The target was the RbsD/FucU family protein from Shinella oryzae.

Target sequence: MLIGIDPILTADLLHALKSMGHNDTIVIADRNFPASSLARRYLPLSGVDAPRVARAILSVMPLDEGPSPASAMTTAAADGRNAVTKELEQVVGQPLSLLTPPDFYAEATKAYMIVQSGEPRFYGNLILRKGVLPPQ

Starting minibinder: QDDLDKELRRLREQKARDMQEFIQLIKSAKNKGKQRKLEIGMYFHLLYFEYEMAELKKKKKKKKKKKKKHKHHHH

In silico complex, binder last:
């Protein structure tokens, strides 16, 4: 364990987050997502839900400051958002871009890593794009 | 019922659009590895859709039972 580091940020996850370059993406996927088949790098975190993983990642990873640094999968609801989508939006703290499931899967194949959470809710999937730290 | 019928129609229309988009993405994929990954995604998305359809149909059956029960108790 590390002081000041969220305990679900495992050594492998911290290594990935540090190794990602500007504009690389990381996917947080629900437990049913075909993560191991699609991922360039696969990491299971089955003990936590997707909003919890998102909170942990965002505690150390800067988001890109360009348009649409965070994307979620559109659901069949009238506004495209299920309860899990709204929870993810609250964690991210800014509006999520909604991708159709086909576009989401296409973007997931490009991600640096897919983290498969224990999230039981369908569509509980998020893409985060790494930014840069501001100059001093 | 009327709201549930709208939800069922919306879900079917969403499936049709998503499947068409998956097919286009698969056709335009530049290599067989990406094609296969997109096909896996399409298959798992169909499973999500079928589960959502089943849940909405359960809700519709529940509402029909409540409507018959309510009508029966009033007369």
């Amino acid at each position: 364990m590390l002081i000041g580091i969220d305990p679900i940020l495992t050594a492998d996850l911290l290594h990935a987050l540090k190794s990602m370059g500007h504009n690389d993406t990381i996917v947080i996927a629900d437990r049913n997502f075909p993560a191991s088949s699609l991922a360039r790098r696969y990491l299971p975190l089955s003990g936590v839900d997707a909003p919890r993983v998102a909170r942990a990642i965002l505690s150390v990873m800067p988001l890109d400051e360009g348009p649409s640094p965070a994307s979620a999968m559109t659901t069949a609801a009238a506004d495209g958002r299920n309860a899990v989508t709204k929870e993810l939006e609250q964690v991210v703290g800014q509006p999520l871009s909604l991708l159709t499931p086909p576009d989401f899967y296409a973007e997931a194949t490009k991600a640096y890593m897919i983290v498969q959470s224990g999230e039981p809710r369908f569509y509980g999937n998020l893409i985060l794009r790494k930014g840069v730290l501001p100059p001093q | 019922q009327d709201d549930l019928d709208k939800e069922l129609r919306r879900l079917r229309e969403q499936k049709a659009r998503d499947m068409q988009e998956f097919i286009q993405l698969i056709k335009s994929a530049k290599n067989k590895g990406k094609q296969r990954k997109l096909e896996i995604g399409m298959y798992f998305h169909l499973l999500y859709f079928e589960y959502e359809m089943a849940e909405l149909k359960k809700k519709k059956k529940k509402k029909k039972k409540k409507k018959k029960k309510h009508k029966h108790h009033h007369h």

All structures and binding outcomes described here were computed, not measured.

## Mutant 1

With valine in place of the binder's Arg10, leucine in place of Asp18, tryptophan in place of Glu21 and phenylalanine in place of Glu52, the modelled interface deteriorated sharply. No reliable pose emerged. The glutamates had hydrogen-bonded to target Thr100 and Tyr123, and losing those bonds may have contributed. The starting design remained the baseline.

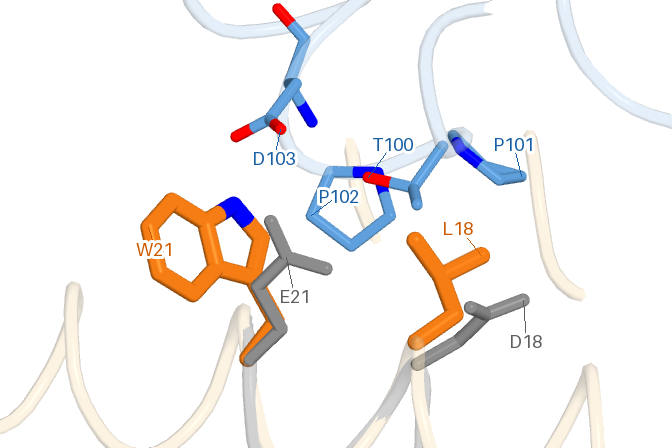
Tryptophan 21 and leucine 18 are overlaid on the baseline pose near target Thr100 to Asp103, with old side chains gray, new ones orange and target residues blue. The close-ups each come from a single predicted structure, whose polar contacts are dashed; the text counts only contacts that most of the models share.

## Mutant 2

Glycine in place of Phe22, methionine in place of Leu25, valine in place of Phe44 and phenylalanine in place of Tyr48 were together predicted to be strongly deleterious. The binder could not be placed confidently, possibly because it lacked the rings that had covered target Pro101, Pro102, Tyr105 and Pro34.

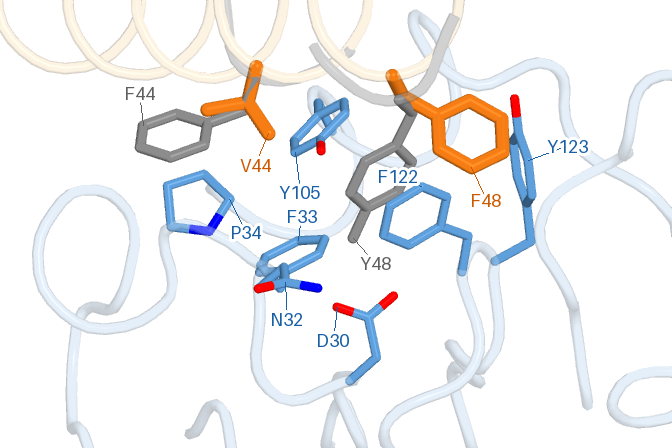
Phenylalanine 48 and valine 44 are overlaid on the baseline pose near target Pro34, Phe122 and Tyr123.

## Mutant 3

Glutamine in place of Arg10, glycine in place of Glu21 and tryptophan in place of Phe22 sent computed binding far down. Tryptophan kept the phenylalanine's packing partners, but glutamine lost contact with target Ala78. Glycine gave up the hydrogen bond to target Thr100 and may also have loosened the binder's first helix.

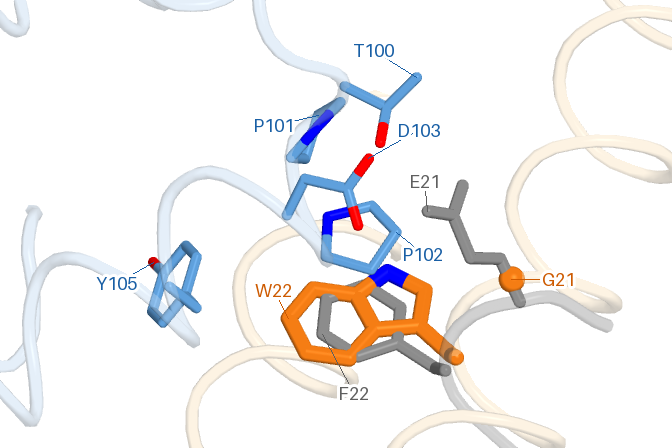
Tryptophan 22 and glycine 21 appear with target Thr100, Pro102 and Tyr105.

## Mutant 4

With isoleucine in place of Leu25 and valine in place of binder Leu38, the modelled interaction got weaker. Isoleucine still lay against target Pro102, whereas valine only grazed target Ala106, which the leucine had packed against. The shorter side chain may have lacked the necessary reach.

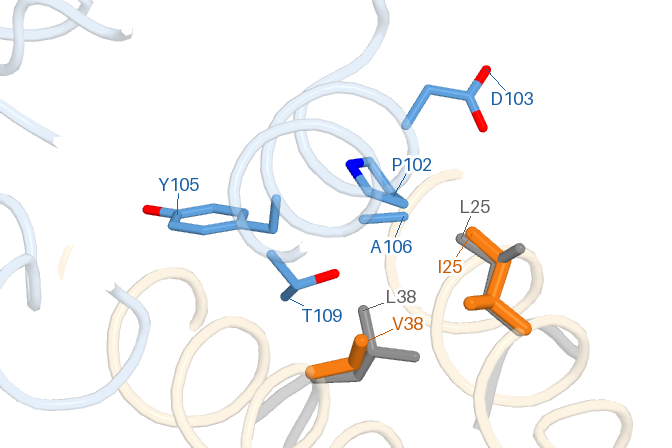
Isoleucine 25 and valine 38 are shown with target Pro102, Ala106 and Thr109.

## Mutant 5

This mutant carried methionine in place of Phe22, arginine in place of Lys37 and valine in place of Tyr51, and computed binding fell steeply. The lysine had hydrogen-bonded to the backbone of target Leu38, and the two rings had rested on target residues including Tyr105 and Phe122. Without a dependable pose, the cause remained unresolved.

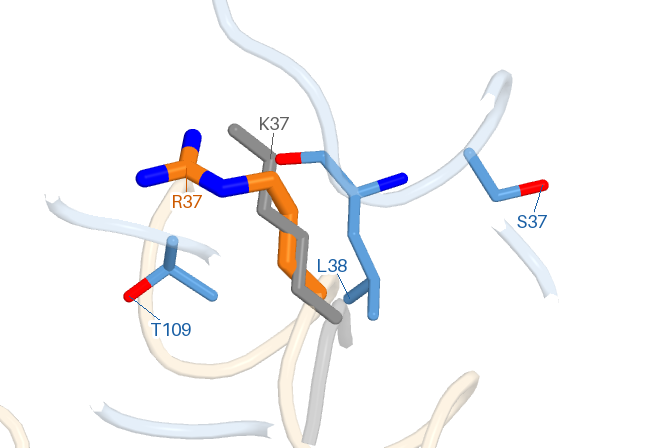
Arginine 37 is drawn with target Ser37, Leu38 and Thr109.

## Mutant 6

Glutamine in place of both Glu21 and Tyr48 made the modelled interaction much weaker, leaving the pose uncertain. The tyrosine, on the second helix, had hydrogen-bonded to target Asp30 and packed against target Asn32, Phe122 and Tyr123. A flexible, polar amide probably suited that largely aromatic patch poorly.

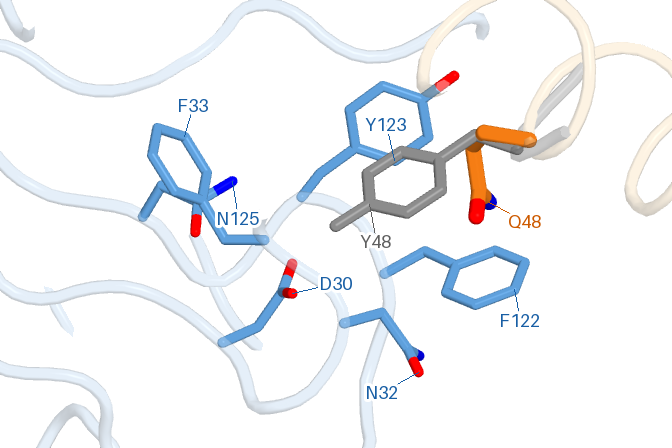
Glutamine 48 is overlaid on the baseline pose near target Asp30, Phe122 and Tyr123.

## Mutant 7

With methionine in place of Leu25, histidine in place of Phe44, aspartate in place of Glu52 and asparagine in place of His75, the modelled interface improved. Methionine reached beyond target Pro102 to Asp103 and Ala106, while histidine touched target Asn32 as well as Pro34. Aspartate kept the hydrogen bond to target Tyr123 and added contact with Ala76. Binder position 75 stayed uninvolved. Broader coverage plausibly explained the gain, and all four changes entered the baseline.

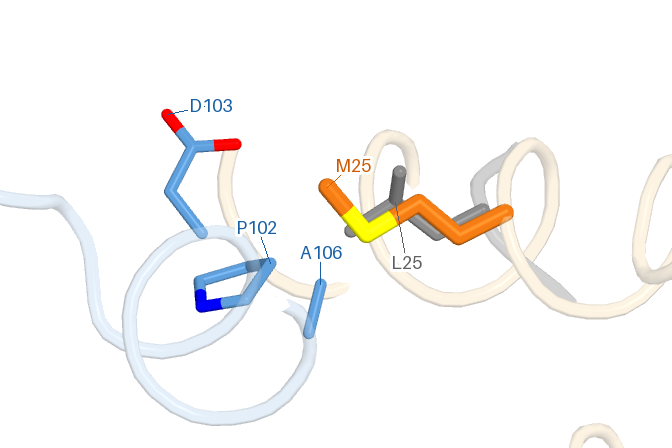
Methionine 25 appears with target Pro102, Asp103 and Ala106.

## Mutant 8

Valine in place of Leu11, tyrosine in place of Glu21 and valine in place of Gly41 lowered computed binding greatly. Binder Val11 retained contact with target Ala76, and Val41 packed against target Leu38 and Tyr105. However, tyrosine lost the hydrogen bond to target Thr100, and binder Phe22 and Met25 each lost a proline contact, suggesting a poorly seated first helix.

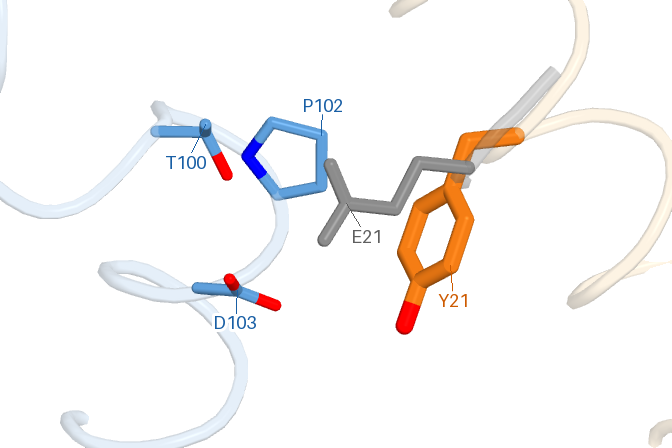
Tyrosine 21 is shown with target Thr100, Pro102 and Asp103.

## Mutant 9

Serine in place of both Gln14 and Lys63, alanine in place of Gly41 and glutamine in place of Tyr48 were jointly predicted to be highly deleterious. The binder adopted a different pose, in which none of the four held a stable target contact. As in mutant 6, losing nonpolar packing at position 48 was a plausible cause.

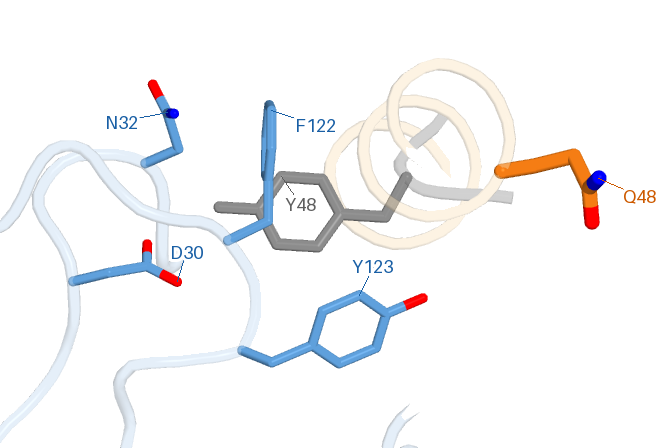
Glutamine 48 is drawn with target Asp30, Asn32, Phe122 and Tyr123.

## Mutant 10

With serine in place of Phe49 and asparagine in place of Asp52, the modelled interface deteriorated severely. The phenylalanine had brushed target Tyr123, and the aspartate had packed against it and accepted a hydrogen bond. Neither replacement held a contact, which suggested that this tyrosine was an important anchor.

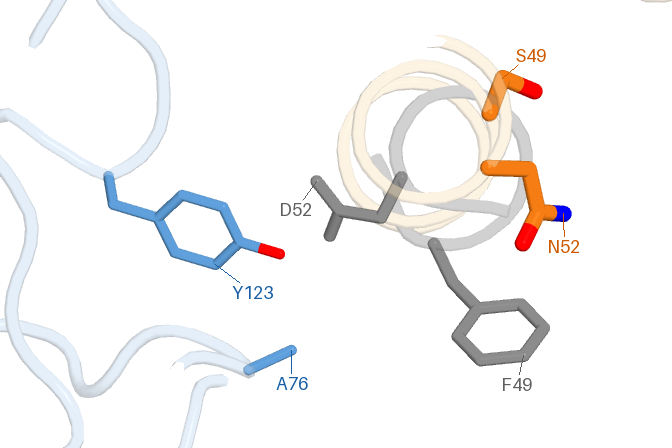
Asparagine 52 and serine 49 appear with target Ala76 and Tyr123.

## Mutant 11

Valine in place of Met25 and asparagine in place of Asp52 weakened the modelled interaction. The short valine scarcely reached target Pro102, Asp103 and Ala106, which methionine had covered. Asparagine hydrogen-bonded to target Tyr123 this time but lacked the aspartate's packing, so either change could have contributed.

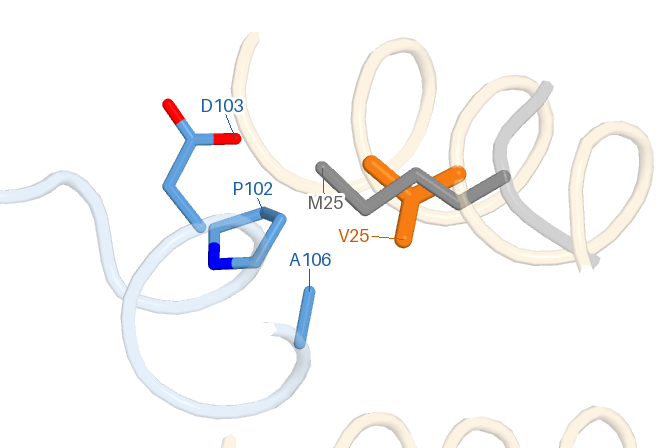
Valine 25 is shown with target Pro102, Asp103 and Ala106.

## Mutant 12

With serine in place of Asp18 and alanine in place of Gly41, computed binding went up. Serine preserved contact with target Pro102. Alanine's methyl group settled on target Tyr105, which glycine had only skimmed, and binder His44 gained hydrogen bonds to that tyrosine and the backbone of target Asn32. A snugger local fit may have been responsible. Both changes were carried into the baseline.

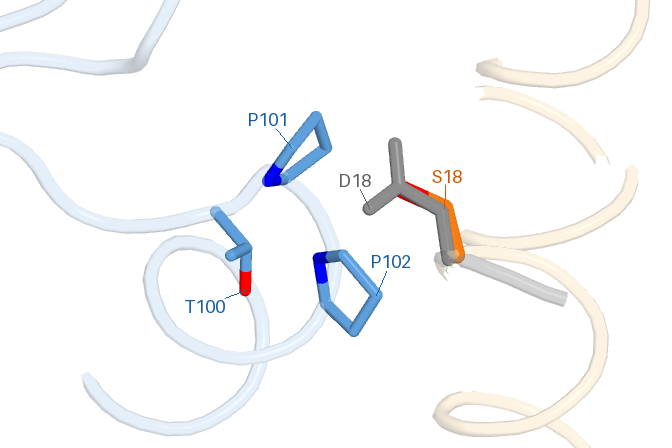
Serine 18 is drawn with target Thr100, Pro101 and Pro102.

## Mutant 13

The combination of leucine in place of Gln14, tryptophan in place of Ser18, isoleucine in place of Lys37 and valine in place of His44 was predicted to be deleterious. Leucine met target Ala76, and tryptophan packed broadly around target Thr74 and Pro101. Those gains were apparently outweighed by losses, including the histidine's hydrogen bonds and the lysine's contact with target Thr109.

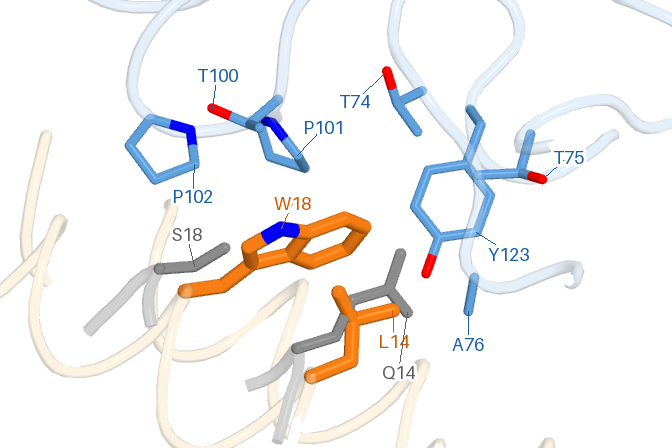
Tryptophan 18 and leucine 14 appear with target Thr74, Ala76, Pro101 and Tyr123.

## Mutant 14

Glutamate in place of Gln14, tyrosine in place of both binder Leu38 and Ile40, and valine in place of Tyr51 left the modelled interaction far weaker. Glutamate made no lasting contact, and binder Tyr40 lost the isoleucine's packing against target Leu38. Binder positions 38 and 51 kept their partners, so the contacts only partly explained the decline.

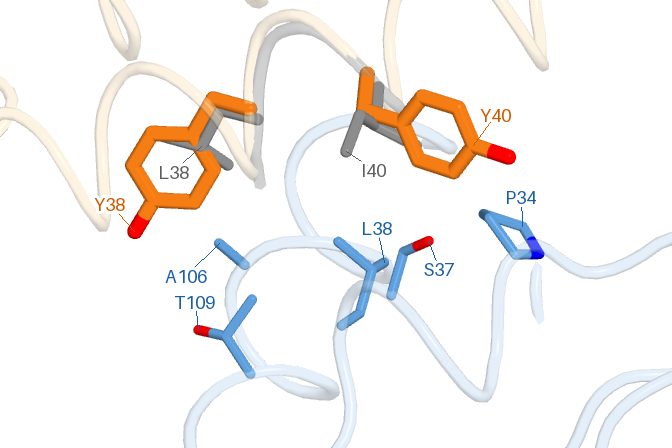
Tyrosines 40 and 38 are shown with target Pro34, Leu38 and Ala106.

## Mutant 15

With alanine in place of Ser18, leucine in place of both Phe22 and Tyr48, and serine in place of His45, computed binding went down. Binder Leu48 still covered target Phe122 and Tyr123, but serine lost the histidine's packing against target Met73, Pro101 and Tyr123. That gap may have mattered, as may the loss of binder Glu21's hydrogen bond to target Thr100.

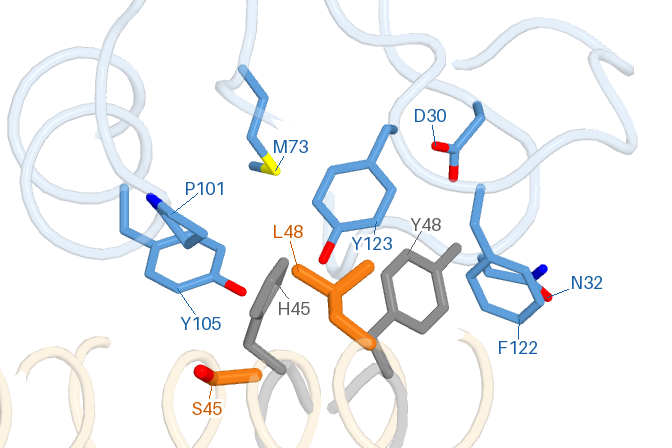
Leucine 48 and serine 45 are drawn with target Met73, Tyr105, Phe122 and Tyr123.

## Mutant 16

Methionine in place of Gln14, glutamine in place of Glu21 and valine in place of Tyr48 were collectively predicted to be beneficial. Methionine packed along target Thr74 to Ala76, previously only grazed, and reached Pro101. Binder Gln21 kept the hydrogen bond to target Thr100 and added one to Asp103, probably relieving repulsion between two carboxylates. Valine retained packing against target Phe122 and Tyr123, and the old hydrogen bonds to target Asp30 and Asn32 appeared dispensable in this combination. This mutant became the baseline.

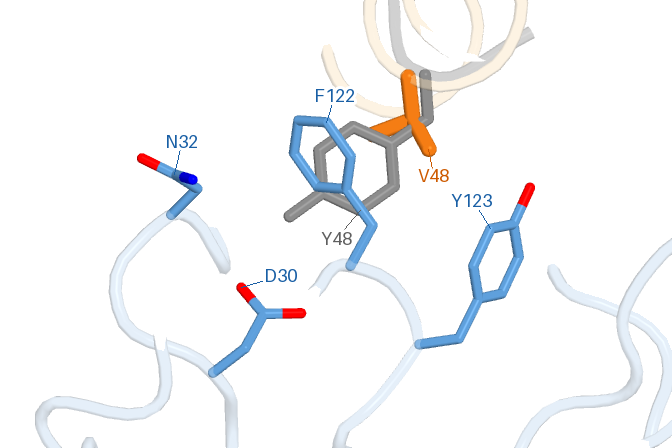
Valine 48 appears with target Asp30, Asn32, Phe122 and Tyr123.

## Mutant 17

Tyrosine in place of both Lys34 and Phe49, with alanine in place of Tyr51, left computed binding essentially unchanged. The new tyrosines packed against target Ala106 and Tyr123, and alanine still met target Phe122. These additions may have been offset as binder Met25 lost packing and His45 lost a hydrogen bond to target Tyr123. The changes were not retained.

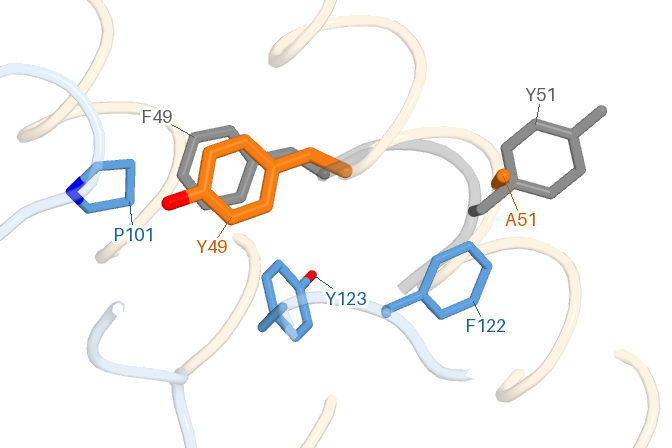
Tyrosine 49 and alanine 51 are shown with target Pro101, Phe122 and Tyr123.

## Final design and target preferences

Mutant 16, which also carried the changes of mutants 7 and 12, was best overall, with a confidently modelled interface and far better predicted binding than the starting design.

Final sequence: QDDLDKELRRLREMKARSMQQFIQMIKSAKNKGKQRKLEIAMYHHLLVFEYDMAELKKKKKKKKKKKKKHKHHHN

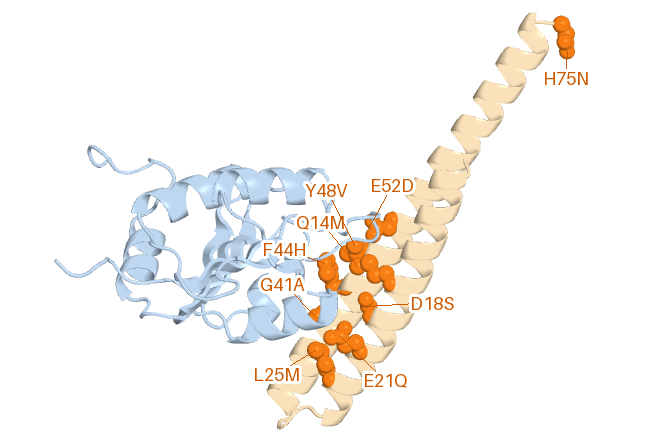
The whole complex shows the target in pale blue and the binder in pale orange, with side chains that differ from the start as orange spheres.

Because no change was tested alone, the preferences of individual positions remained inferences. On the binder's first helix, the predictions favored long, flexible methionines at 14 and 25, against target Thr74 to Ala76 and around Pro102, respectively. They also favored a small residue at 18, phenylalanine at 22, and a neutral amide at 21 that could hydrogen-bond to target Thr100 and Asp103.

On the second helix, they favored lysine at 37, aliphatic side chains at 38 and 40, and alanine at 41 beside target Tyr105. Histidines at 44 and 45 combined packing with hydrogen bonds. Target Phe122 and Tyr123 were best served by nonpolar packing from binder position 48 and a short carboxylate at 52.

The predictions disfavored combinations that broke the hydrogen bond to target Thr100, replaced binder Phe22, put small side chains at 25, 44 or 45, or introduced glutamine at 48 or asparagine at 52.